Fitting a nanobody to a bacterial recombinase domain

A phenylalanine on one strand offers the only aromatic ring in this binding site, alongside helices bearing leucines and a valine, and loops carrying charged residues. The target is the catalytic domain of a bacterial resolvase/invertase-type recombinase, and the binder is a nanobody. Every structure here is computed, and every gain, loss or tie is an estimate rather than a measurement.

The target sequence: MKGQNIGYIRVSTVEQKPDRQLDGISLDKVFIDKVSGKDTNRPELSSMMQFVREGDTIFVHSLDRLARNLDDLRQIVQKLTSQKIRIQFVKES

The starting nanobody: QVQLVETGGGLVQPGGSLRLSCTASGFIYRNEIMTWYRQAPGKQRELVAVIVLNDGSTNYTDSVRGRFTISRDNTKNMVYLQMNSLKPEDTAVYYCNVLTGNSWGQGTQVTVSS

A model of the two together, with the target as the first chain:
């Protein structure tokens, strides 16, 4: 079976339109984390990491929506790469 | 599969500069993230810098922030790492890759010593 297109969205509770981050992309499933203030908890990222399988592609708007810093990004990428999962950033130029 | 070749390494004194180049052959998606990793002897390979090809957004590991600059030239399929204020702890073999790549080239050796 062809891999699924998975969306990951992270927004603050004050953002008005979180779904606009991945507009125009045909996604099979979307995981959305809503964070407030200093709360860095990301339960939907964790659920997504358990959901994805080899051949899936994760779409995320930008670096700062996926990872808090480069070390965090490295840990996420190393885990996904070991599972042969692609990550695509869709921020327009 | 994309093939990546690293060049520009060498021996420099502390405080010196080097510019590494990464030449890509094969297909790279326009929105791909290119990376530089480094590996010192006996240590695990570590991610140093990233750049999103389509918009030029970058990020760095803390130990190189402010000293290293990743950049790209999409017309030449080139990615660069400008390394300034080099320190002995920057001594390593440097590798470029796509963000999700699991195949590695030979890398380019950077040695910083007096």
């Amino acid at each position: 079976m062809k891999g699924q297109n998975i969306g990951y969205i992270r927004v603050s509770t004050v953002e008005q339109k979180p779904d606009r981050q991945l507009d125009g992309i045909s996604l099979d499933k979307v995981f959305i984390d809503k964070v407030s203030g200093k709360d860095t908890n990301r339960p939907e990222l964790s659920s997504m990491m358990q959901f994805v399988r080899e051949g899936d592609t994760i779409f995320v708007h930008s670096l700062d929506r996926l990872a808090r810093n480069l070390d965090d990004l490295r840990q996420i990428v190393q885990k996904l790469t070991s599972q042969k999962i692609r990550i695509q950033f869709v921020k327009e130029s | 599969q994309v093939q990546l070749v690293e060049t520009g390494g060498g021996l420099v004194q502390p405080g010196g500069s080097l510019r590494l180049s990464c030449t890509a052959s094969g297909f790279i998606y326009r929105n791909e993230i290119m990376t530089w990793y480094r590996q010192a002897p006996g240590k695990q390979r570590e991610l140093v810098a990233v750049i999103v090809l389509n918009d030029g957004s970058t990020n760095y590991t803390d130990s190189v922030r402010g000293r290293f600059t990743i950049s790209r030239d999409n017309t030449k399929n080139m990615v660069y790492l400008q390394m300034n204020s080099l320190k002995p702890e920057d001594t390593a073999v440097y590798y470029c890759n796509v963000l999700t790549g699991n195949s590695w080239g030979q890398g380019t050796q950077v040695t910083v010593s007096s």

Numbering runs sequentially along each chain, without an antibody scheme. At the start, the nanobody's Ile33 in CDR1 rests on target Phe89. Framework Leu47 meets target Leu70, while in CDR2, Val50 covers target Leu70 and Leu73 and Val52 touches Leu63. Leu99 in CDR3 sits against target Val77. All changes are in the nanobody, and each mutant is compared with the reference, the best design so far.

Can a mutant with glutamate 32 to proline and threonine 100 to arginine out-bind the starting design? No, it is predicted to fall short. Glu32 has no steady contact and Thr100 only grazes target Thr81. The mutant finds no reliable pose, so contacts cannot explain the loss.

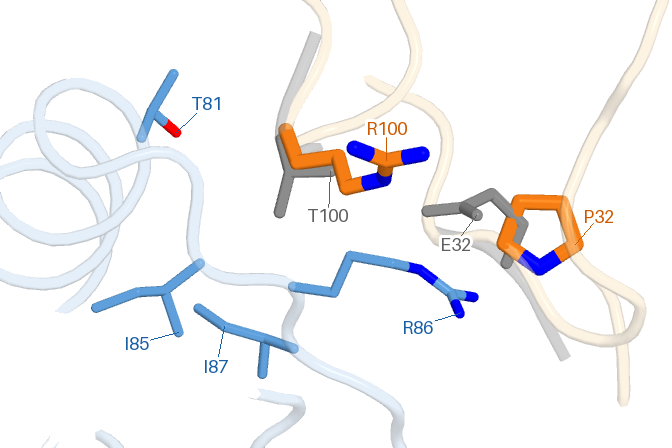
Glutamate 32 to proline and threonine 100 to arginine, overlaid on the reference pose near target Thr81 and Arg86, with old side chains gray, new ones orange and target residues blue. These views use one predicted model apiece and draw its polar contacts as dashes; the discussion ignores those that don't recur across predictions.

If we built valine 50 to histidine with threonine 100 to valine, would it beat the reference? Probably not; it is expected to bind less well. No dependable pose emerges. A larger, polar histidine may fit poorly where Val50 meets target Leu70 and Leu73, though either change could be responsible.

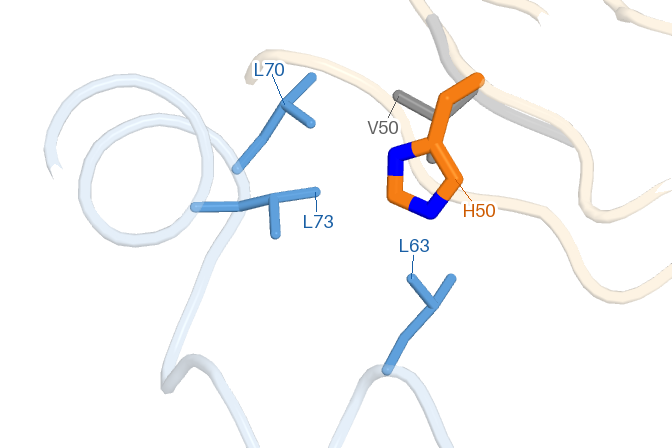
Valine 50 to histidine, overlaid on the reference pose beside target Leu63, Leu70 and Leu73.

How would serine 57 to aspartate and asparagine 102 to glycine change the interaction? They are predicted to strengthen it greatly. Ser57 only brushes target Lys91, whereas Asp57 forms a salt bridge with it, nestles against Leu63 and hydrogen bonds to that leucine's backbone. Position 102 has no steady contact either way, making the aspartate the likelier cause. This mutant becomes the reference.

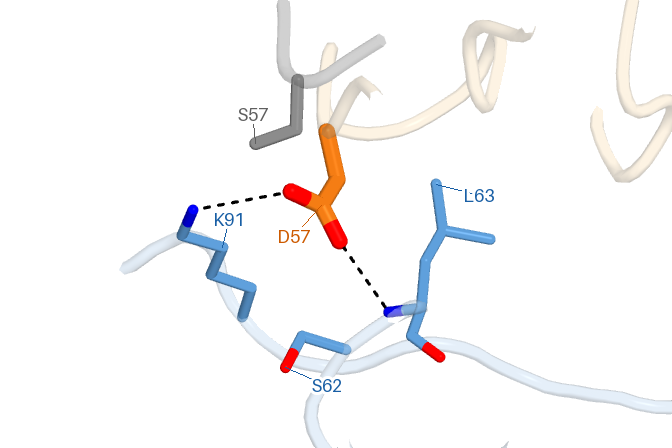
Serine 57 to aspartate, with target Ser62, Leu63 and Lys91.

Can isoleucine 33 to lysine with asparagine 54 to tyrosine do better? No, predicted binding falls far short. Ile33 lies against target Phe89, and Asn54 skims Gln88 and Phe89. The mutant has no trustworthy pose, perhaps because it brings a charge to a greasy contact and a bulky ring to its edge.

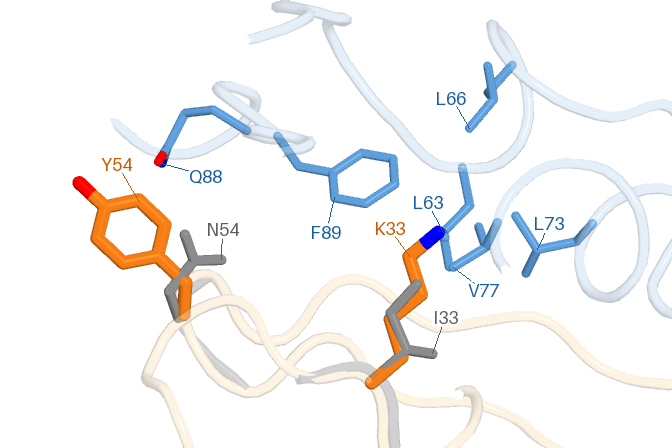
Isoleucine 33 to lysine and asparagine 54 to tyrosine, overlaid on the reference pose near target Val77, Gln88 and Phe89.

Would aspartate 57 to alanine with threonine 100 to isoleucine beat the reference? Probably not; it is expected to be much weaker. Alanine cannot supply the salt bridge to target Lys91, a plausible reason that no clear pose forms. Thr100, which now rests on target Thr81, is replaced too.

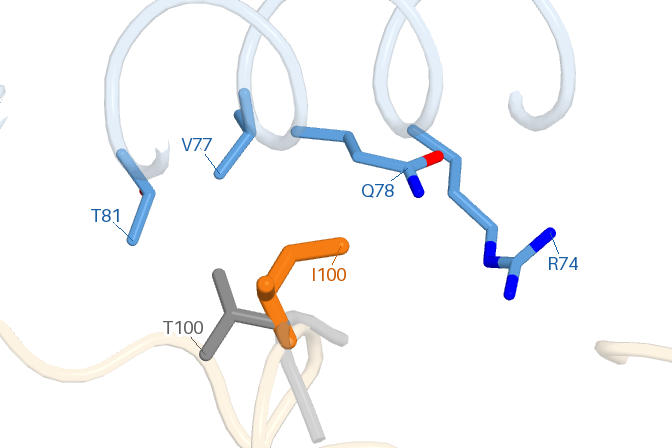
Threonine 100 to isoleucine, with target Val77, Gln78 and Thr81.

What would isoleucine 33 to leucine and aspartate 55 to asparagine do to binding? They are predicted to strengthen it. Leu33 keeps the contact with target Phe89. Asp55 lies against target Glu92, an awkward pairing of like charges, while neutral Asn55 leans on Lys91 and hydrogen bonds to the backbone of Phe89 and Lys91. Its amide can donate hydrogen bonds as a carboxylate cannot, which may explain the gain. Both changes join the reference.

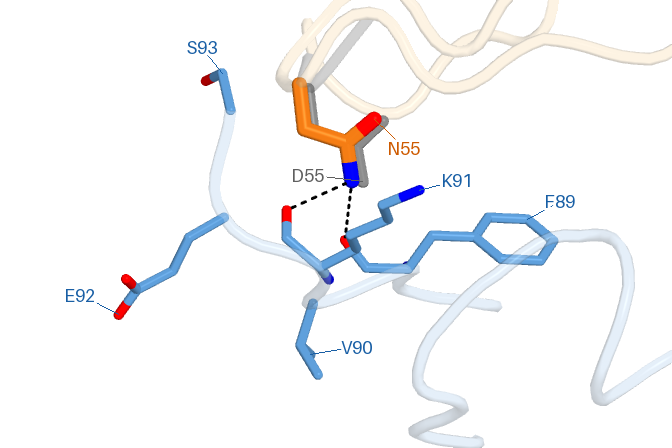
Aspartate 55 to asparagine, with target Phe89, Lys91 and Glu92.

Can asparagine 31 to lysine with threonine 100 to isoleucine out-bind that design? No, it falls short in the prediction. Where Asn31 barely reaches the target, Lys31 meets Gln88 and pairs backbone to backbone with Phe89. Position 100 moves from target Thr81 to Lys84 and Ile85, and Glu32 gains a salt bridge with Arg86. But Asp57 loses its hydrogen bond and Leu99 leaves target Leu73 and Arg74, apparently a poor trade.

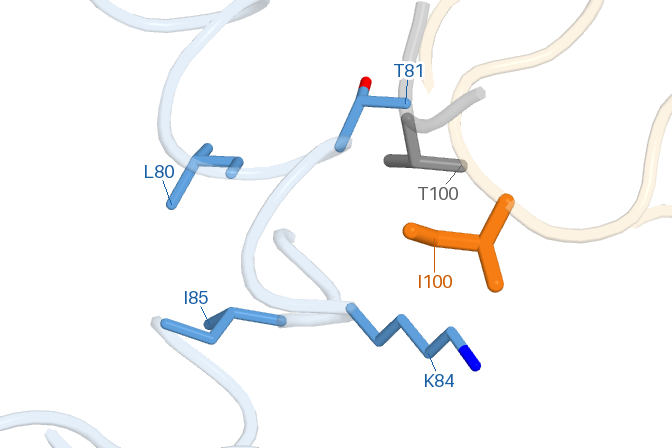
Threonine 100 to isoleucine, with the reference overlaid on the new pose near target Thr81, Lys84 and Ile85.

Would a mutant carrying aspartate 57 to tryptophan and leucine 99 to proline come out ahead? Probably not; it is expected to trail badly. No credible pose remains. The changes remove both the acid facing target Lys91 and the leucine lying across Leu73, Arg74 and Val77, and either loss could matter.

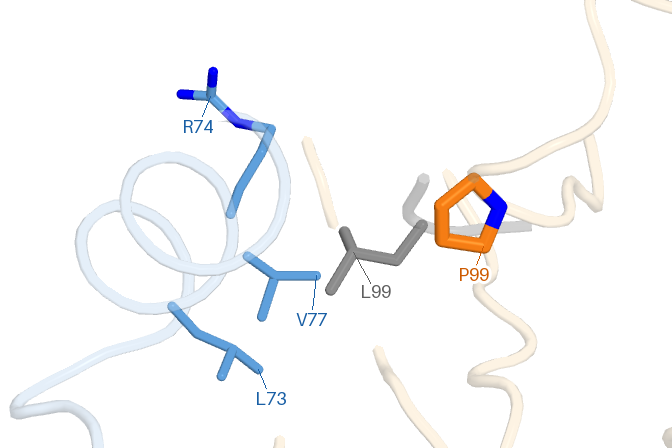
Leucine 99 to proline, overlaid on the reference pose beside target Leu73, Arg74 and Val77.

How would aspartate 57 to asparagine and threonine 100 to glycine affect the interaction? They are predicted to weaken it. Asn57 keeps the hydrogen bond to target Leu63 but loses the salt bridge with Lys91, suggesting that charge matters as well as shape. Gly100 also barely reaches target Thr81, and Asn55 lets go of Lys91, so the cost may be shared.

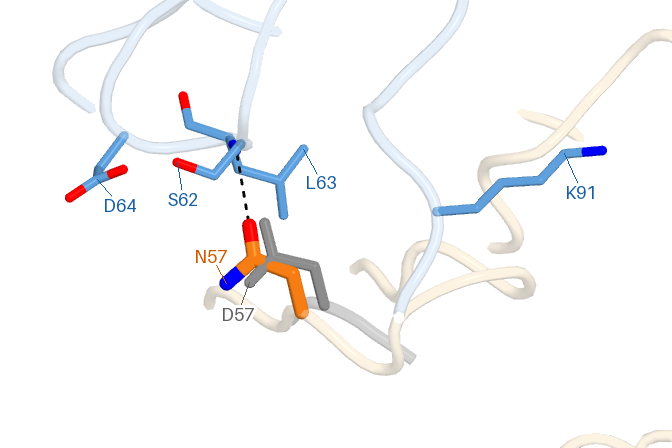
Aspartate 57 to asparagine, with target Leu63, Asp64 and Lys91.

Can leucine 33 to isoleucine with asparagine 54 to methionine overtake the reference? No, the prediction is a tie. Ile33 meets target Phe89 just as leucine does, and Met54 gives up only faint contacts. This hints that Asn55 supplied most of the earlier gain. The reference keeps Leu33 and Asn54.

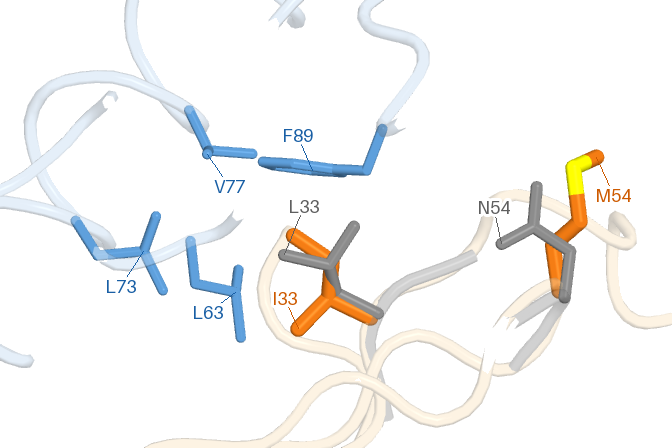
Leucine 33 to isoleucine and asparagine 54 to methionine, with target Leu73, Val77 and Phe89.

Would arginine 30 to serine with glycine 101 to serine bind more tightly? Probably not; the two designs should be about even. Neither position steadily touches the target, before or after. Leu99 loses a backbone hydrogen bond to target Gln78 at no evident cost, and the reference stays.

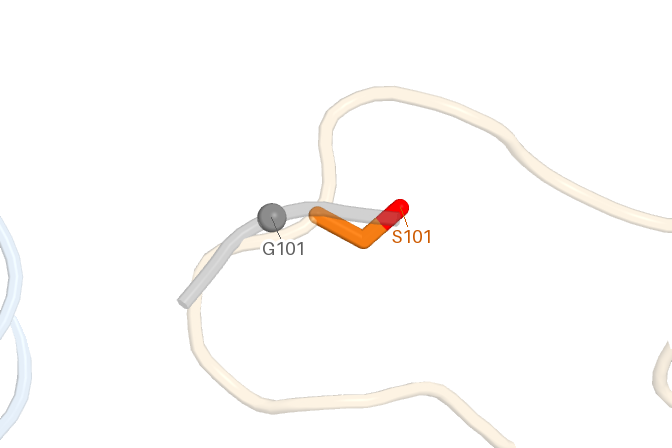
Glycine 101 to serine, with no target residue close enough to draw.

How would asparagine 31 to serine and aspartate 57 to arginine alter binding? They are predicted to weaken it sharply. The mutant has no convincing pose. Asn31 hardly touches the target, so suspicion falls on Arg57, which would bring a long, positive side chain up to the equally positive target Lys91.

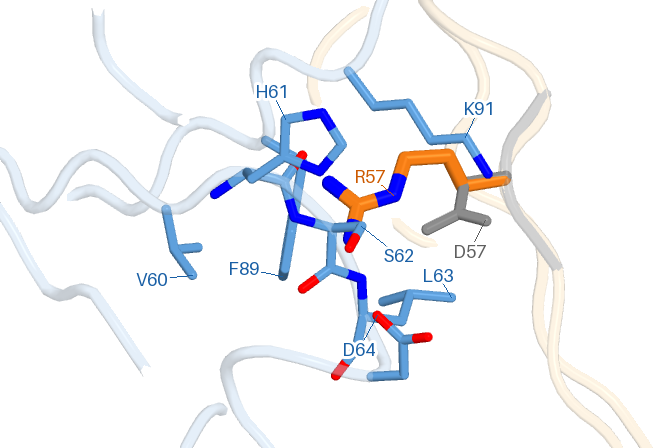
Aspartate 57 to arginine, overlaid on the reference pose near target Leu63, Asp64 and Lys91.

Can asparagine 55 to glycine with leucine 99 to arginine out-bind the reference? No, its predicted binding is weaker. Gly55 loses both hydrogen bonds to the target backbone. Arg99 keeps Val77 and hydrogen bonds to Thr81, but gives up target Leu73 and Arg74. The new bond seems too little compensation.

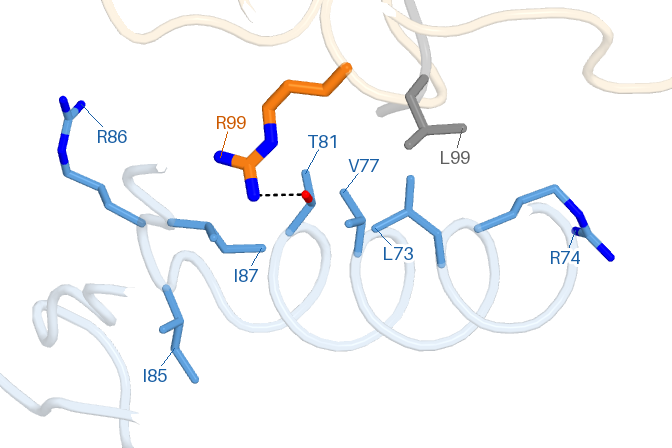
Leucine 99 to arginine, with target Leu73, Arg74, Val77 and Thr81.

If leucine 33 to tyrosine and asparagine 55 to tyrosine were built together, would they win? Probably not; a large drop is expected. Tyr33 touches target Val77 as well as Phe89, and Tyr55 hydrogen bonds to Gln88 and Ser93. Yet Asn55's bonds to the target backbone at Phe89 and Lys91 are gone, and Thr100 leaves Thr81. Bigger side chains may reach more residues while fitting less well.

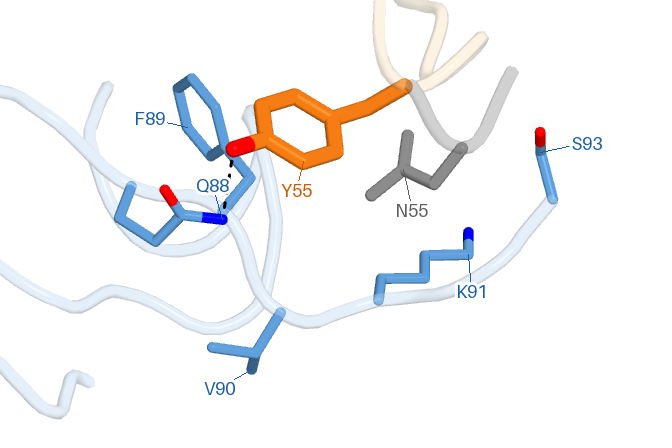
Asparagine 55 to tyrosine, with target Gln88, Phe89, Lys91 and Ser93.

What would asparagine 31 to tyrosine and valine 50 to isoleucine do? They are predicted to weaken binding greatly. Tyr31 settles on target Gln88, Ile50 keeps Leu70 and Leu73, and Leu99 loses Leu73. Crowding around that target leucine is possible, but the contacts do not explain so large a drop.

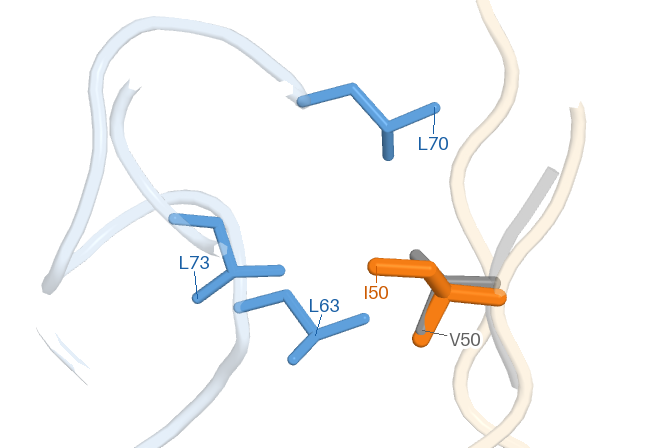
Valine 50 to isoleucine, with target Leu63, Leu70 and Leu73.

Can leucine 53 to alanine with threonine 100 to glycine beat the reference? No, it is predicted to fall far behind. Position 53 has no steady contact either way, and Gly100 leaves target Thr81. The pose shifts, pulling Val52 and Asp57 off target Leu63. Perhaps the original side chains help hold the loops in shape.

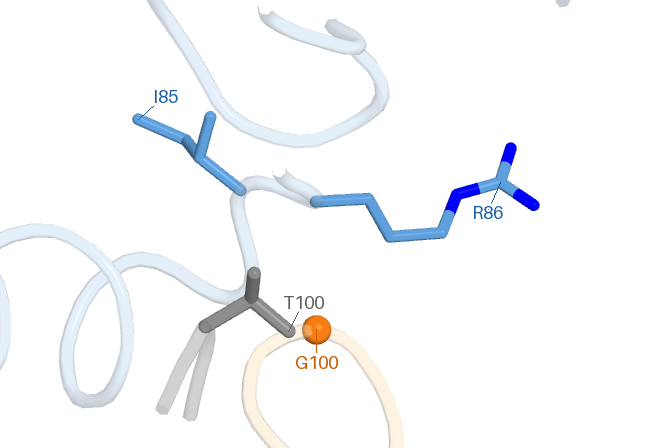
Threonine 100 to glycine, with the reference overlaid on the new pose near target Ile85 and Arg86.

Would asparagine 59 to lysine with threonine 100 to proline bind better than the reference? Most likely, yes, according to the prediction. Asn59 touches only target Leu70, while the longer Lys59 also lies along Leu63 and Asn69 and forms a salt bridge with Asp64. Pro100 keeps target Thr81, adds Gln78 and may stiffen CDR3. Leu33 gains target Val77, though Leu99 loses Leu73 and its bond to Gln78. The changes cannot be credited separately, and both enter the reference.

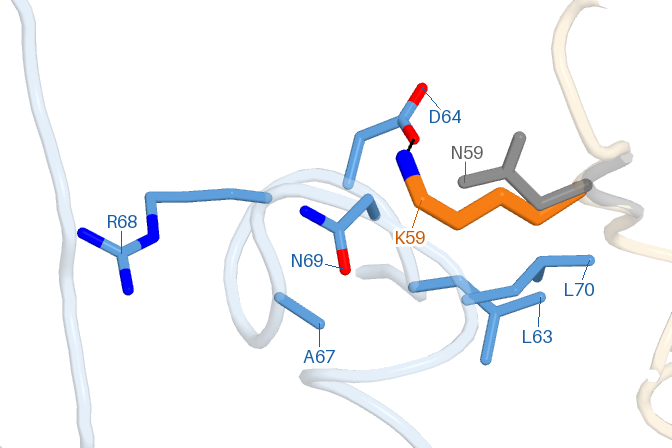
Asparagine 59 to lysine, with target Leu63, Asp64, Asn69 and Leu70.

How would asparagine 54 to serine and leucine 99 to asparagine change the interaction? They are predicted to weaken it severely. Ser54 stays at the fringe. Asn99 trades leucine's packing on target Arg74 and Val77 for a hydrogen bond to Thr81, while Leu33 loses Val77 and Asn55 loses its bond to Phe89. This helix face seems to prefer a nonpolar partner.

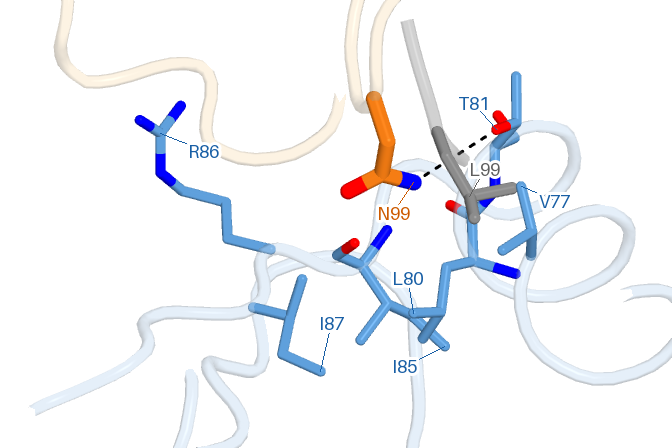
Leucine 99 to asparagine, with the reference overlaid on the new pose near target Val77, Thr81 and Ile85.

The best design overall carries Leu33, Asn55, Asp57, Lys59, Pro100 and Gly102. It has a confidently modelled interface and is predicted to bind far better than the start.

Its sequence: QVQLVETGGGLVQPGGSLRLSCTASGFIYRNELMTWYRQAPGKQRELVAVIVLNNGDTKYTDSVRGRFTISRDNTKNMVYLQMNSLKPEDTAVYYCNVLPGGSWGQGTQVTVSS

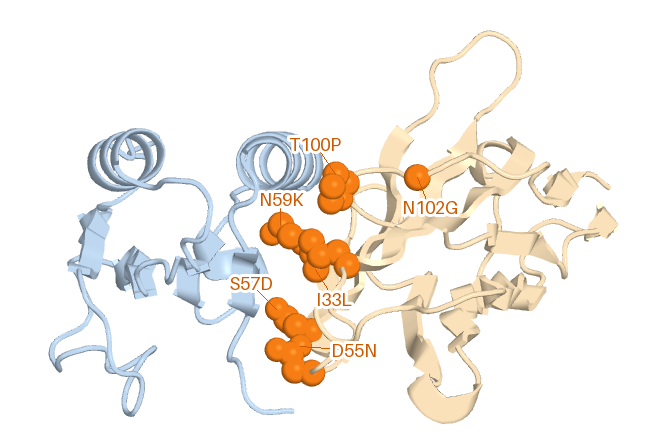
The final complex, with the target pale blue, the nanobody pale orange and side chains that differ from the start as orange spheres.

For this target, the predictions favor a compact nonpolar core: leucine or isoleucine at nanobody position 33 against target Phe89, Leu47 and Val50 over Leu70, Val52 on Leu63, and Leu99 on Val77 and Arg74. Around it, they favor matched polar groups in CDR2, with Asn55 bonding to the target backbone at Phe89 and Lys91, Asp57 pairing with Lys91, and Lys59 with Asp64. Proline at 100, tested only alongside Lys59, appears to suit target Gln78 and Thr81.

They argue against losing the negative charge at 57, enlarging 33 or 50, replacing Leu99 with a polar residue, and putting glycine at 55 or 100. Because every mutant pairs two changes, these preferences remain inferences, and added contacts seem to help only when the central ones largely survive.